The starting design was a nanobody modelled against a largely helical face of its target, a DUF2200 domain-containing protein from Lactobacillales. All structures and binding effects described here were computed, and none was measured.

Target sequence: MKEEVDEIICWLTGYSQTELEYQLQKQVTFEQFFAEAPVPNPSRSLITGVVCGVRVEDIEDNLMKEIRYLDKMIDELAKGKKMEKILRS

Starting nanobody: QVQLQESGGGLVQAGGSLRLSCKASGILFSLNDMTWYRQAPGKERELVALIDLLRKIKTVDSVKGRFTISRDNVQNTVYLEMNNLKPEDTAVYYCNARFSYFGKEYWGQGTQVTVSS

Folding the sequences together gives this model.
């Protein structure tokens, strides 16, 4: 697994690296993963725009919104955006 | 849940080209590593090409320069462009999706590619 993807996930959810690894070993669902997130990052609401054909800020379903936040950040990383721009502040 | 459906296989003469498609149904497509495998009769299933969630590509040496993997995260589809096909490329081609963070792995049912001389 790539360290930058782990960093994005930890930023989004508040998991420490150790907690993330524990969740991965448990093979939880996305629903469980986000439900057990210790401190969802309030700055994630600054994530806007389109990913996978969907405008993130328009999503009503809470779980889908969290998933699409992650999708958007991974897409930005894949397109070469700098981590300090991906991790909104 | 991800479901994978391959298409685009068939019979082609040596030197010809085919484009395989694998359509995924599921909201997690962009977060999966996508792989094409193939299995010829009497042989073990082997990796052909992989494209990860960051669009990094790995291609097995026997098909480098001839096969190209790509993904379209809007259409939830991974492709294998196969050029300069050889009889030894004859196999059932399988689409695989692996979400490495949660240990989930999915397989398609396969599509037959037959290359005649």
């Amino acid at each position: 697994m790539k360290e930058e993807v782990d960093e994005i996930i930890c930023w989004l959810t508040g998991y420490s690296q150790t907690e993330l690894e524990y969740q991965l070993q448990k093979q939880v669902t996305f629903e469980q993963f986000f439900a057990e997130a210790p401190v969802p990052n309030p700055s994630r609401s600054l994530i806007t725009g389109v990913v996978c054909g969907v405008r993130v800020e328009d999503i009503e379903d809470n779980l889908m919104k969290e998933i699409r936040y992650l999708d958007k950040m991974i897409d930005e990383l894949a397109k070469g955006k700098k981590m300090e721009k991906i991790l909104r502040s | 849940q991800v479901q994978l459906q391959e298409s685009g296989g068939g019979l082609v003469q040596a030197g010809g080209s085919l484009r395989l498609s694998c359509k995924a149904s599921g909201i997690l497509f962009s977060l999966n590593d996508m792989t094409w495998y193939r299995q010829a009769p009497g042989k073990e299933r082997e990796l052909v090409a992989l494209i990860d969630l960051l669009r990094k590509i790995k291609t097995v040496d026997s098909v480098k320069g001839r096969f190209t993997i790509s993904r379209d995260n809007v259409q939830n589809t991974v492709y294998l462009e196969m050029n300069n096909l050889k009889p030894e490329d004859t196999a059932v081609y399988y689409c695989n999706a692996r979400f490495s963070y949660f240990g989930k792995e999915y397989w398609g049912q396969g599509t037959q590619v037959t290359v005649s001389s």

Residues are numbered sequentially along each chain, not by an antibody scheme. The binder's CDR1 laid Leu28 and Leu31 on a hydrophobic patch formed by target Phe30, Ile67, Leu70 and Ile74. CDR2 added packing from Leu53 and Leu54, and a salt bridge from Arg55 to target Asp75. CDR3 set Phe99, Tyr101 and Phe102 against a surface that included target Ile9, Leu24, Phe30 and Phe33. Each step mutated the parent sequence, meaning the best binder up to that point.

Step 1 put aspartate in place of Ser30, glycine in place of Leu31 and lysine in place of Phe102. The serine had hydrogen-bonded to target Asp71, and the other two had packed around target Phe30. These mutations likely made a far looser binder than the parent sequence. No reliable pose emerged, plausibly because hydrophobic packing was removed and a negative charge faced target Asp71.

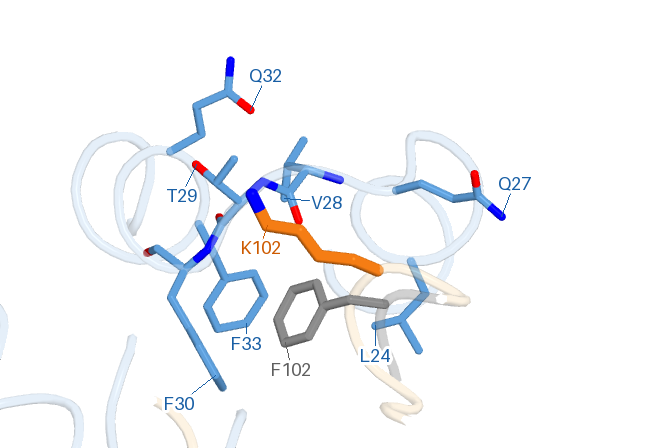
Lysine (orange) in place of Phe102 (gray), overlaid on the earlier pose, with target Leu24, Phe30 and Phe33 in blue. Only one of the repeated predictions is pictured each time, with dashes for its possible hydrogen bonds; the description keeps to bonds found in a majority of the models.

Step 2 tried asparagine in place of Leu53, leucine in place of Phe99 and glutamine in place of Phe102. Leu53 had touched target Ile74, and both rings had touched target Phe30. Judged against the parent sequence, the variant's predicted hold was much looser. It could not be placed with confidence, and the two polar amides probably suited these greasy surfaces poorly.

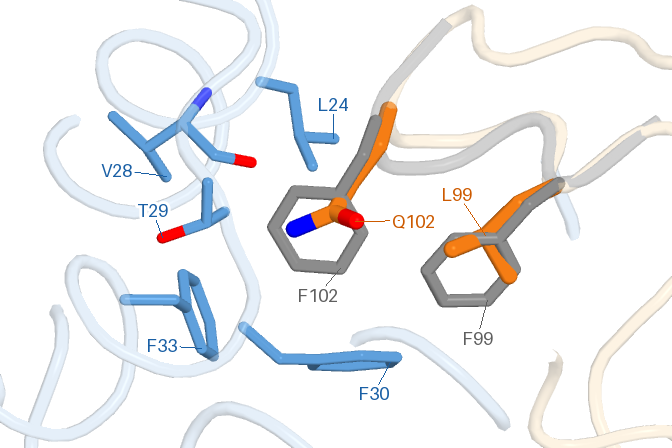
Glutamine in place of Phe102 and leucine in place of Phe99, overlaid on the earlier pose near target Phe30 and Phe33.

Step 3 introduced asparagine in place of Ile27, glutamine in place of Leu54 and isoleucine in place of Phe102. On the target, Ile27 had packed against Met64, Leu54 against Val5, Leu77 and Ala78, and Phe102 against Leu24, Val28, Phe30 and Phe33. The modelled grip was far looser than before, with no dependable pose. Lost nonpolar surface in all three loops may have been responsible.

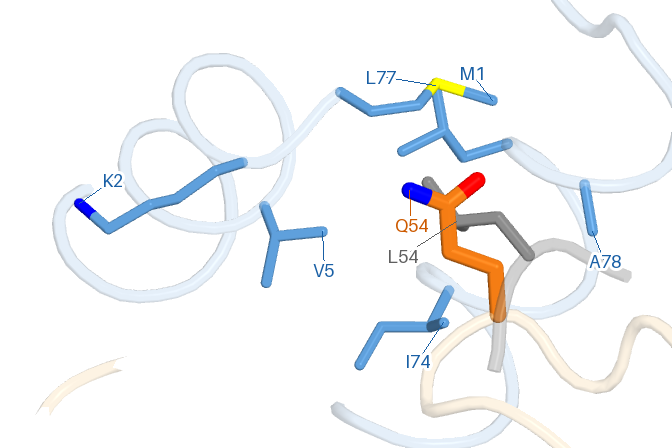
Glutamine in place of Leu54, with target Val5, Leu77 and Ala78.

Step 4 tested only phenylalanine in place of Leu53, which had rested on target Ile74. The predicted verdict was a loss. The pose became uncertain, suggesting that the rigid ring fitted less easily than leucine in this parent sequence.

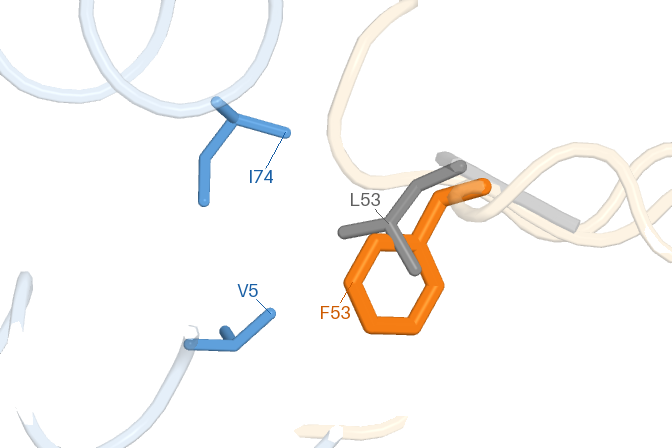
Phenylalanine in place of Leu53, with target Val5 and Ile74.

Step 5 combined glutamate in place of Asp52, arginine in place of Lys56 and tryptophan in place of Tyr101. Only the tyrosine had made steady contacts, lying against target Val5, Ile9 and Leu24 and hydrogen-bonding to target Asp6. As far as predicted binding went, the set was detrimental. No pose was trustworthy, perhaps because the larger indole could not reproduce tyrosine's fit and hydrogen bonds.

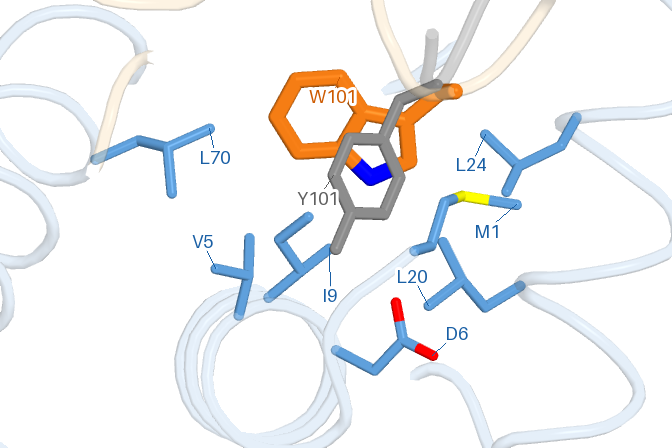
Tryptophan in place of Tyr101, overlaid on the earlier pose near target Val5, Asp6, Ile9 and Leu24.

Step 6 put asparagine in place of Ser30, a hydrogen-bond partner of target Asp71. The mutation left computed binding about as it was and was not kept. Asparagine lay against target Cys52 and Asp71 without that bond, so the bond was probably dispensable or offset by the new packing.

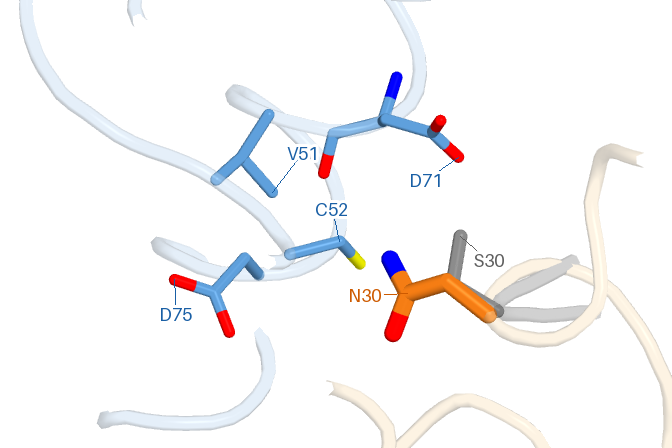
Asparagine in place of Ser30, with target Cys52 and Asp71.

Step 7 tried valine in place of Ile27, whose side chain had touched target Met64 and whose backbone had hydrogen-bonded to target Arg68. This likely made a tighter binder, and the variant became the parent sequence. Valine kept the packing and lost the hydrogen bond, so the contacts did not explain the gain.

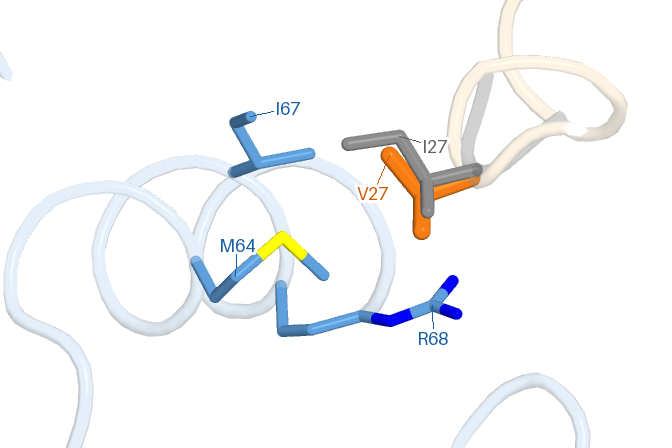
Valine in place of Ile27, with target Met64, Ile67 and Arg68.

Step 8 brought isoleucine in place of Ser30, phenylalanine in place of Arg55 and asparagine in place of Gly103. The serine had bonded to target Asp71, the arginine had paired with target Asp75, and the glycine had grazed target Gln27. Against the parent sequence, the expected hold was much looser, and no clear pose was found. Losing the salt bridge was one plausible cause.

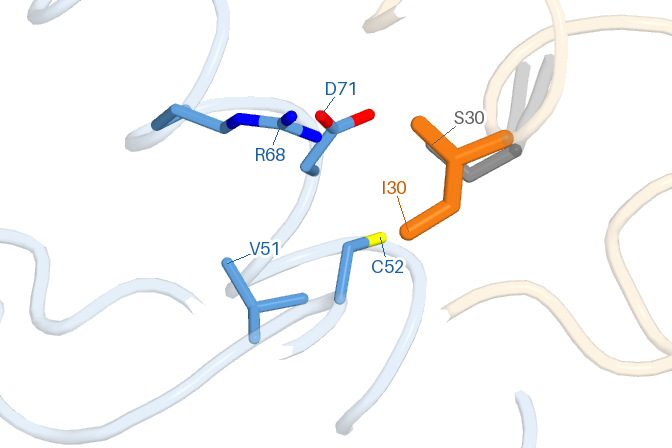
Isoleucine in place of Ser30, overlaid on the earlier pose near target Cys52 and Asp71.

Step 9 used alanine in place of Val27, isoleucine in place of Leu31 and tryptophan in place of Phe99. On the target, the valine had met Met64, the leucine Phe30, Leu70 and Asp71, and the phenylalanine Phe30. The predicted grip was far looser than before, with no settled placement. All three replacements were hydrophobic, so the problem was probably size or shape.

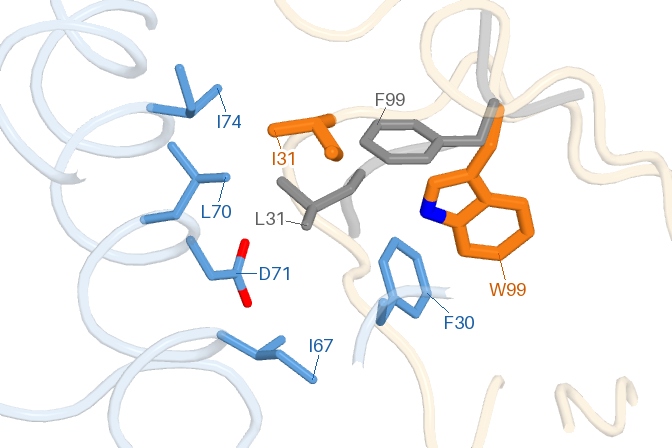
Isoleucine in place of Leu31 and tryptophan in place of Phe99, with target Phe30, Leu70 and Asp71.

Step 10 tested tyrosine in place of Val27, leucine in place of Phe99 and tryptophan in place of Phe102. Val27 had touched target Met64, Phe99 target Phe30, and Phe102 target Val28, Phe30 and Phe33. The computed verdict was a gain, and all three were carried forward.

Tyr27 now reached target Phe30 and Ile67 as well as Met64, and Leu99 stayed on target Phe30. Trp102 covered target Leu24, Phe30 and Phe33 and hydrogen-bonded to the backbone of target Val28, which a phenylalanine ring cannot do. The CDR1 backbone gained hydrogen bonds to target Asp71, although binder Leu31 and Leu53 lost packing. The larger aromatics may have helped, but no mutation was isolated.

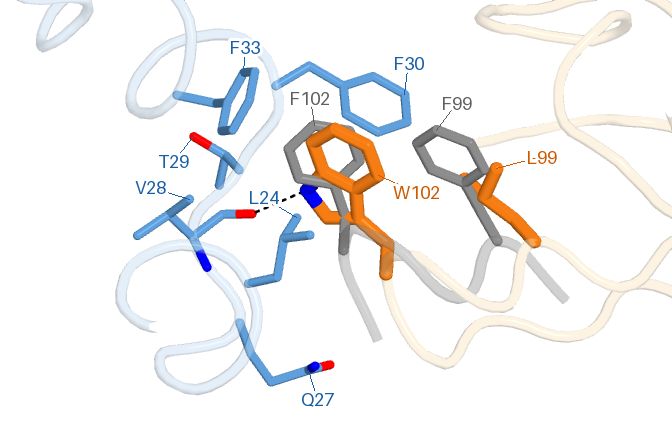
Tryptophan in place of Phe102 and leucine in place of Phe99, with target Leu24, Val28, Phe30 and Phe33.

Step 11 put leucine in place of Tyr27, valine in place of Leu28 and glycine in place of Ser30. Tyr27 and Leu28 had shared target Phe30 and Ile67, while Leu28 and Ser30 had hydrogen-bonded to target Asp71. For predicted binding the set was beneficial, and the variant became the parent sequence.

Leu27 made no lasting contact, binder Val28 lay on target Ile67 and Asp71, and Gly30 only brushed the surface. Meanwhile binder Leu31 regained target Phe30 and Asp71, and Leu53 regained target Ile74. A slimmer CDR1 may have let those two leucines seat better.

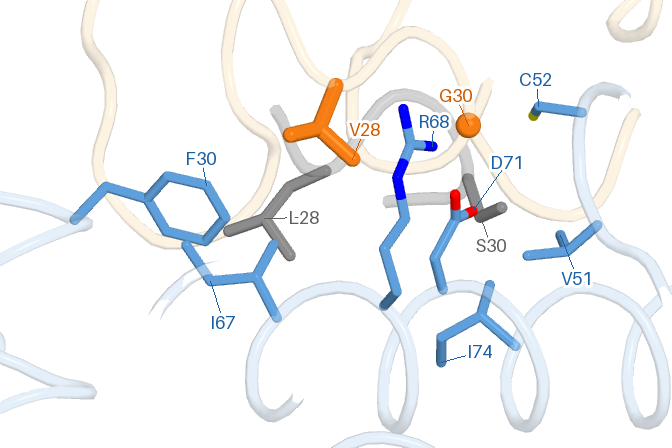
Valine in place of Leu28 and glycine in place of Ser30, with target Ile67, Asp71 and Ile74.

Step 12 tried isoleucine in place of Gly30, phenylalanine in place of Leu54 and phenylalanine in place of Trp102. On the target, the glycine had skimmed Asp71, the leucine had covered Met1, Val5, Leu77 and Ala78, and the tryptophan Leu24, Phe30, Phe33 and Leu70. The modelled effect was to weaken binding greatly.

The pose shifted. Ile30 gained packing on target Val51, Cys52 and Asp75, among others, but Phe54 lost target Val5, Phe102 lost target Leu70, and Leu31 lost target Phe30 and Leu70. New contacts at the edge apparently could not repay losses at the centre.

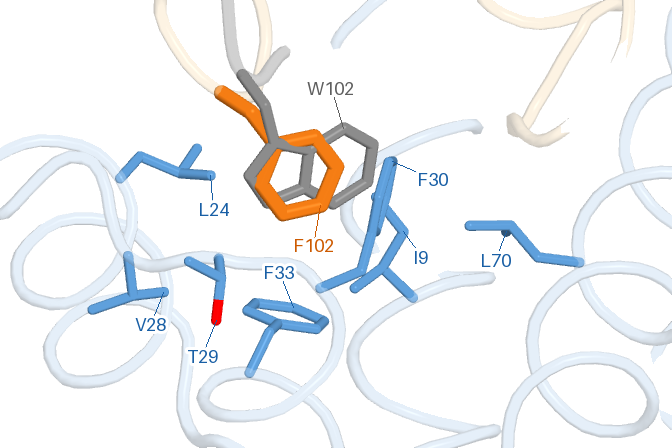
Phenylalanine in place of Trp102, with target Leu24, Phe30, Phe33 and Leu70.

Step 13 combined tryptophan in place of binder Val28, phenylalanine in place of Leu53 and glycine in place of Leu99. The valine had touched target Ile67 and Asp71, and the leucines target Ile74 and Phe30 respectively. The binder was likely neither tighter nor looser, so the parent sequence stayed. Trp28 extended onto target Phe30, Phe34 and Leu70, and Phe53 onto target Val5, while Gly99 made no steady contact and Leu31 lost much of its packing. Gains and losses may have cancelled.

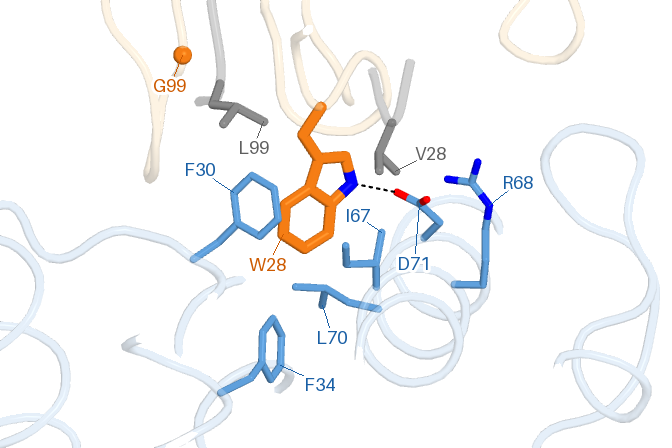
Tryptophan in place of binder Val28 and glycine in place of Leu99, with target Phe30, Phe34 and Ile67.

Step 14 put isoleucine in place of Leu99, which had leaned on target Phe30. Judged against the parent sequence, the predicted hold was looser. Ile99 had no stable contact, suggesting that branching nearer the backbone kept it from reaching the ring.

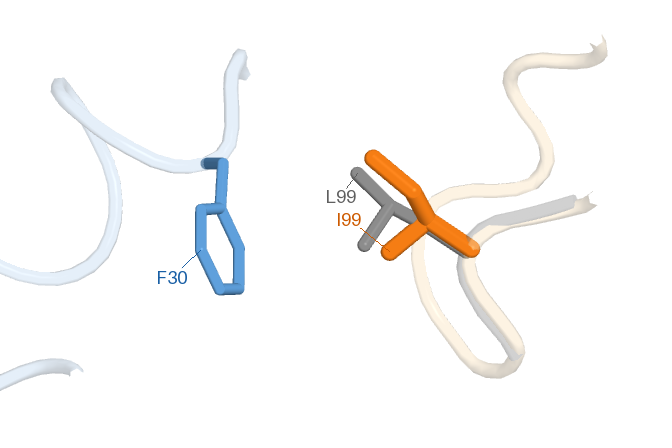
Isoleucine in place of Leu99, with target Phe30.

Step 15 tried glycine in place of Tyr101. The tyrosine had packed against target Val5, Asp6, Ile9 and Leu24, with hydrogen bonds to target Asp6 and the backbone of target Lys2. The computed grip was far looser than before, and no convincing pose remained. This single mutation pointed to the tyrosine as an anchor, though added loop flexibility may also have mattered.

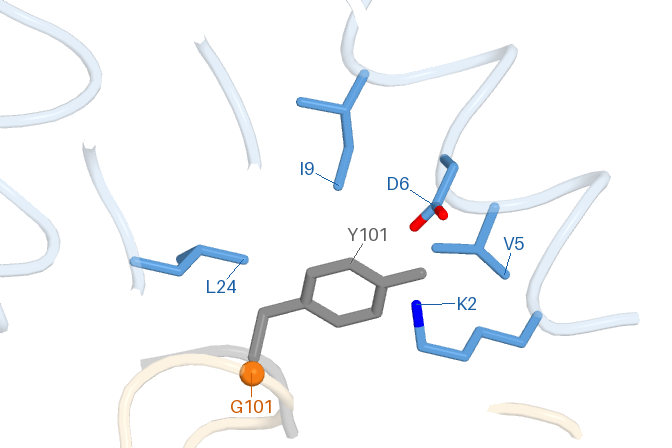
Glycine in place of Tyr101, overlaid on the earlier pose near target Lys2, Asp6, Ile9 and Leu24.

Step 16 tested glycine in place of Arg55, which had formed the salt bridge to target Asp75 and lain against target Ala78. The predicted verdict was a large loss. The binder had no reliable placement, presumably because both charge pairing and packing were gone.

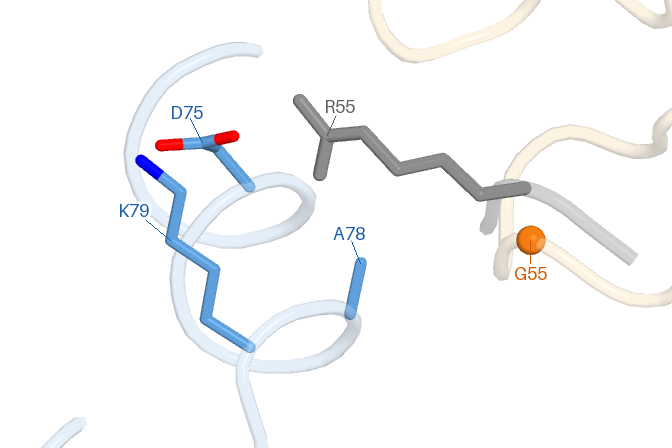
Glycine in place of Arg55, with target Asp75 and Ala78.

Step 17 brought threonine in place of Leu54, serine in place of Leu99 and asparagine in place of Tyr101. Their target partners had included Leu77, Phe30 and Ile9 respectively. As far as modelled binding went, the set was strongly detrimental, and the pose was unresolved. Small polar side chains probably left these hydrophobic surfaces uncovered.

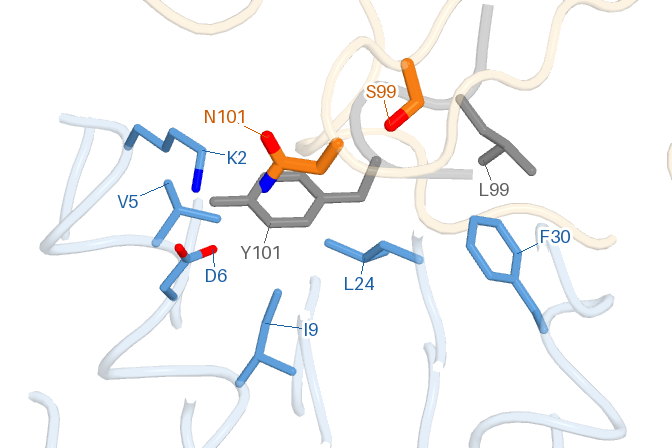
Asparagine in place of Tyr101 and serine in place of Leu99, with target Asp6, Ile9 and Phe30.

Step 18 put lysine in place of Arg55, the partner of target Asp75 and Ala78. Its predicted effect was to weaken binding sharply, leaving no secure pose. Positive charge alone seemed insufficient, perhaps because arginine reaches farther and can offer a carboxylate paired hydrogen bonds.

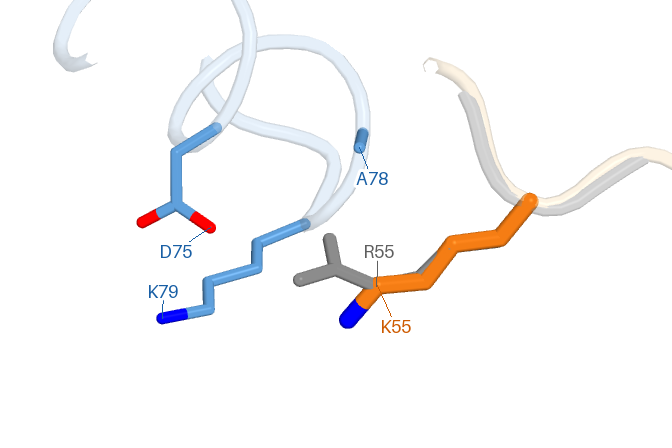
Lysine in place of Arg55, overlaid on the earlier pose near target Asp75 and Ala78.

Step 19 combined lysine in place of Arg55, methionine in place of Leu99 and isoleucine in place of Tyr101. The old residues had engaged target Asp75, Phe30 and the surface around Asp6 respectively. These mutations likely made a far looser binder than the parent sequence. Met99 kept target Phe30, but Lys55 held no steady contact, and Ile101 touched only target Ile9 and Leu24. The missing salt bridge and tyrosine hydrogen bonds probably outweighed a bond regained between Trp102 and the backbone of target Val28.

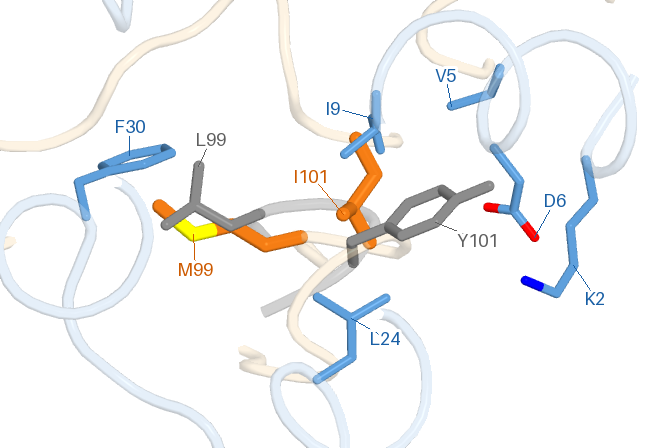
Isoleucine in place of Tyr101 and methionine in place of Leu99, with target Asp6, Ile9, Leu24 and Phe30.

The best design overall came from step 11 and was predicted to bind far better than the start, with a confidently modelled interface. It differed from the starting nanobody by carrying Leu27, Val28, Gly30, Leu99 and Trp102.

Final nanobody: QVQLQESGGGLVQAGGSLRLSCKASGLVFGLNDMTWYRQAPGKERELVALIDLLRKIKTVDSVKGRFTISRDNVQNTVYLEMNNLKPEDTAVYYCNARLSYWGKEYWGQGTQVTVSS

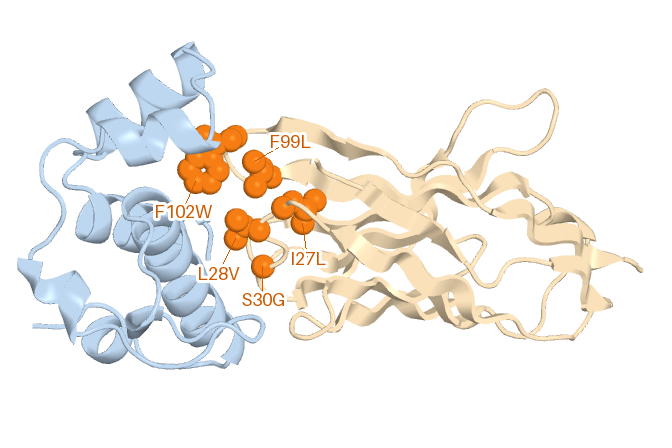
The final complex, with the target in pale blue, the binder in pale orange and the side chains that differ from the start as orange spheres.

The predictions favored a well-fitted hydrophobic centre held by two anchors, binder Arg55 paired with target Asp75 and binder Tyr101 packed and hydrogen-bonded around target Asp6. Between them, the favored binder had Trp102 over target Leu24, Phe30 and Phe33, Leu31 and Leu99 on target Phe30, Leu53 on target Ile74, and Leu54 near target Leu77. It also had compact residues at binder positions 28 and 30. The evidence for those compact residues, and for Leu31, Leu54 and Trp102, came only from combined mutations.

The predictions disfavored replacing either anchor, even with lysine in place of Arg55, and disfavored combinations that put polar side chains on the hydrophobic centre or isoleucine at binder position 30. Phenylalanine in place of Leu53 and isoleucine in place of Leu99 each weakened predicted binding when tried alone, suggesting that this target needed the appropriate side-chain shape as well as hydrophobicity.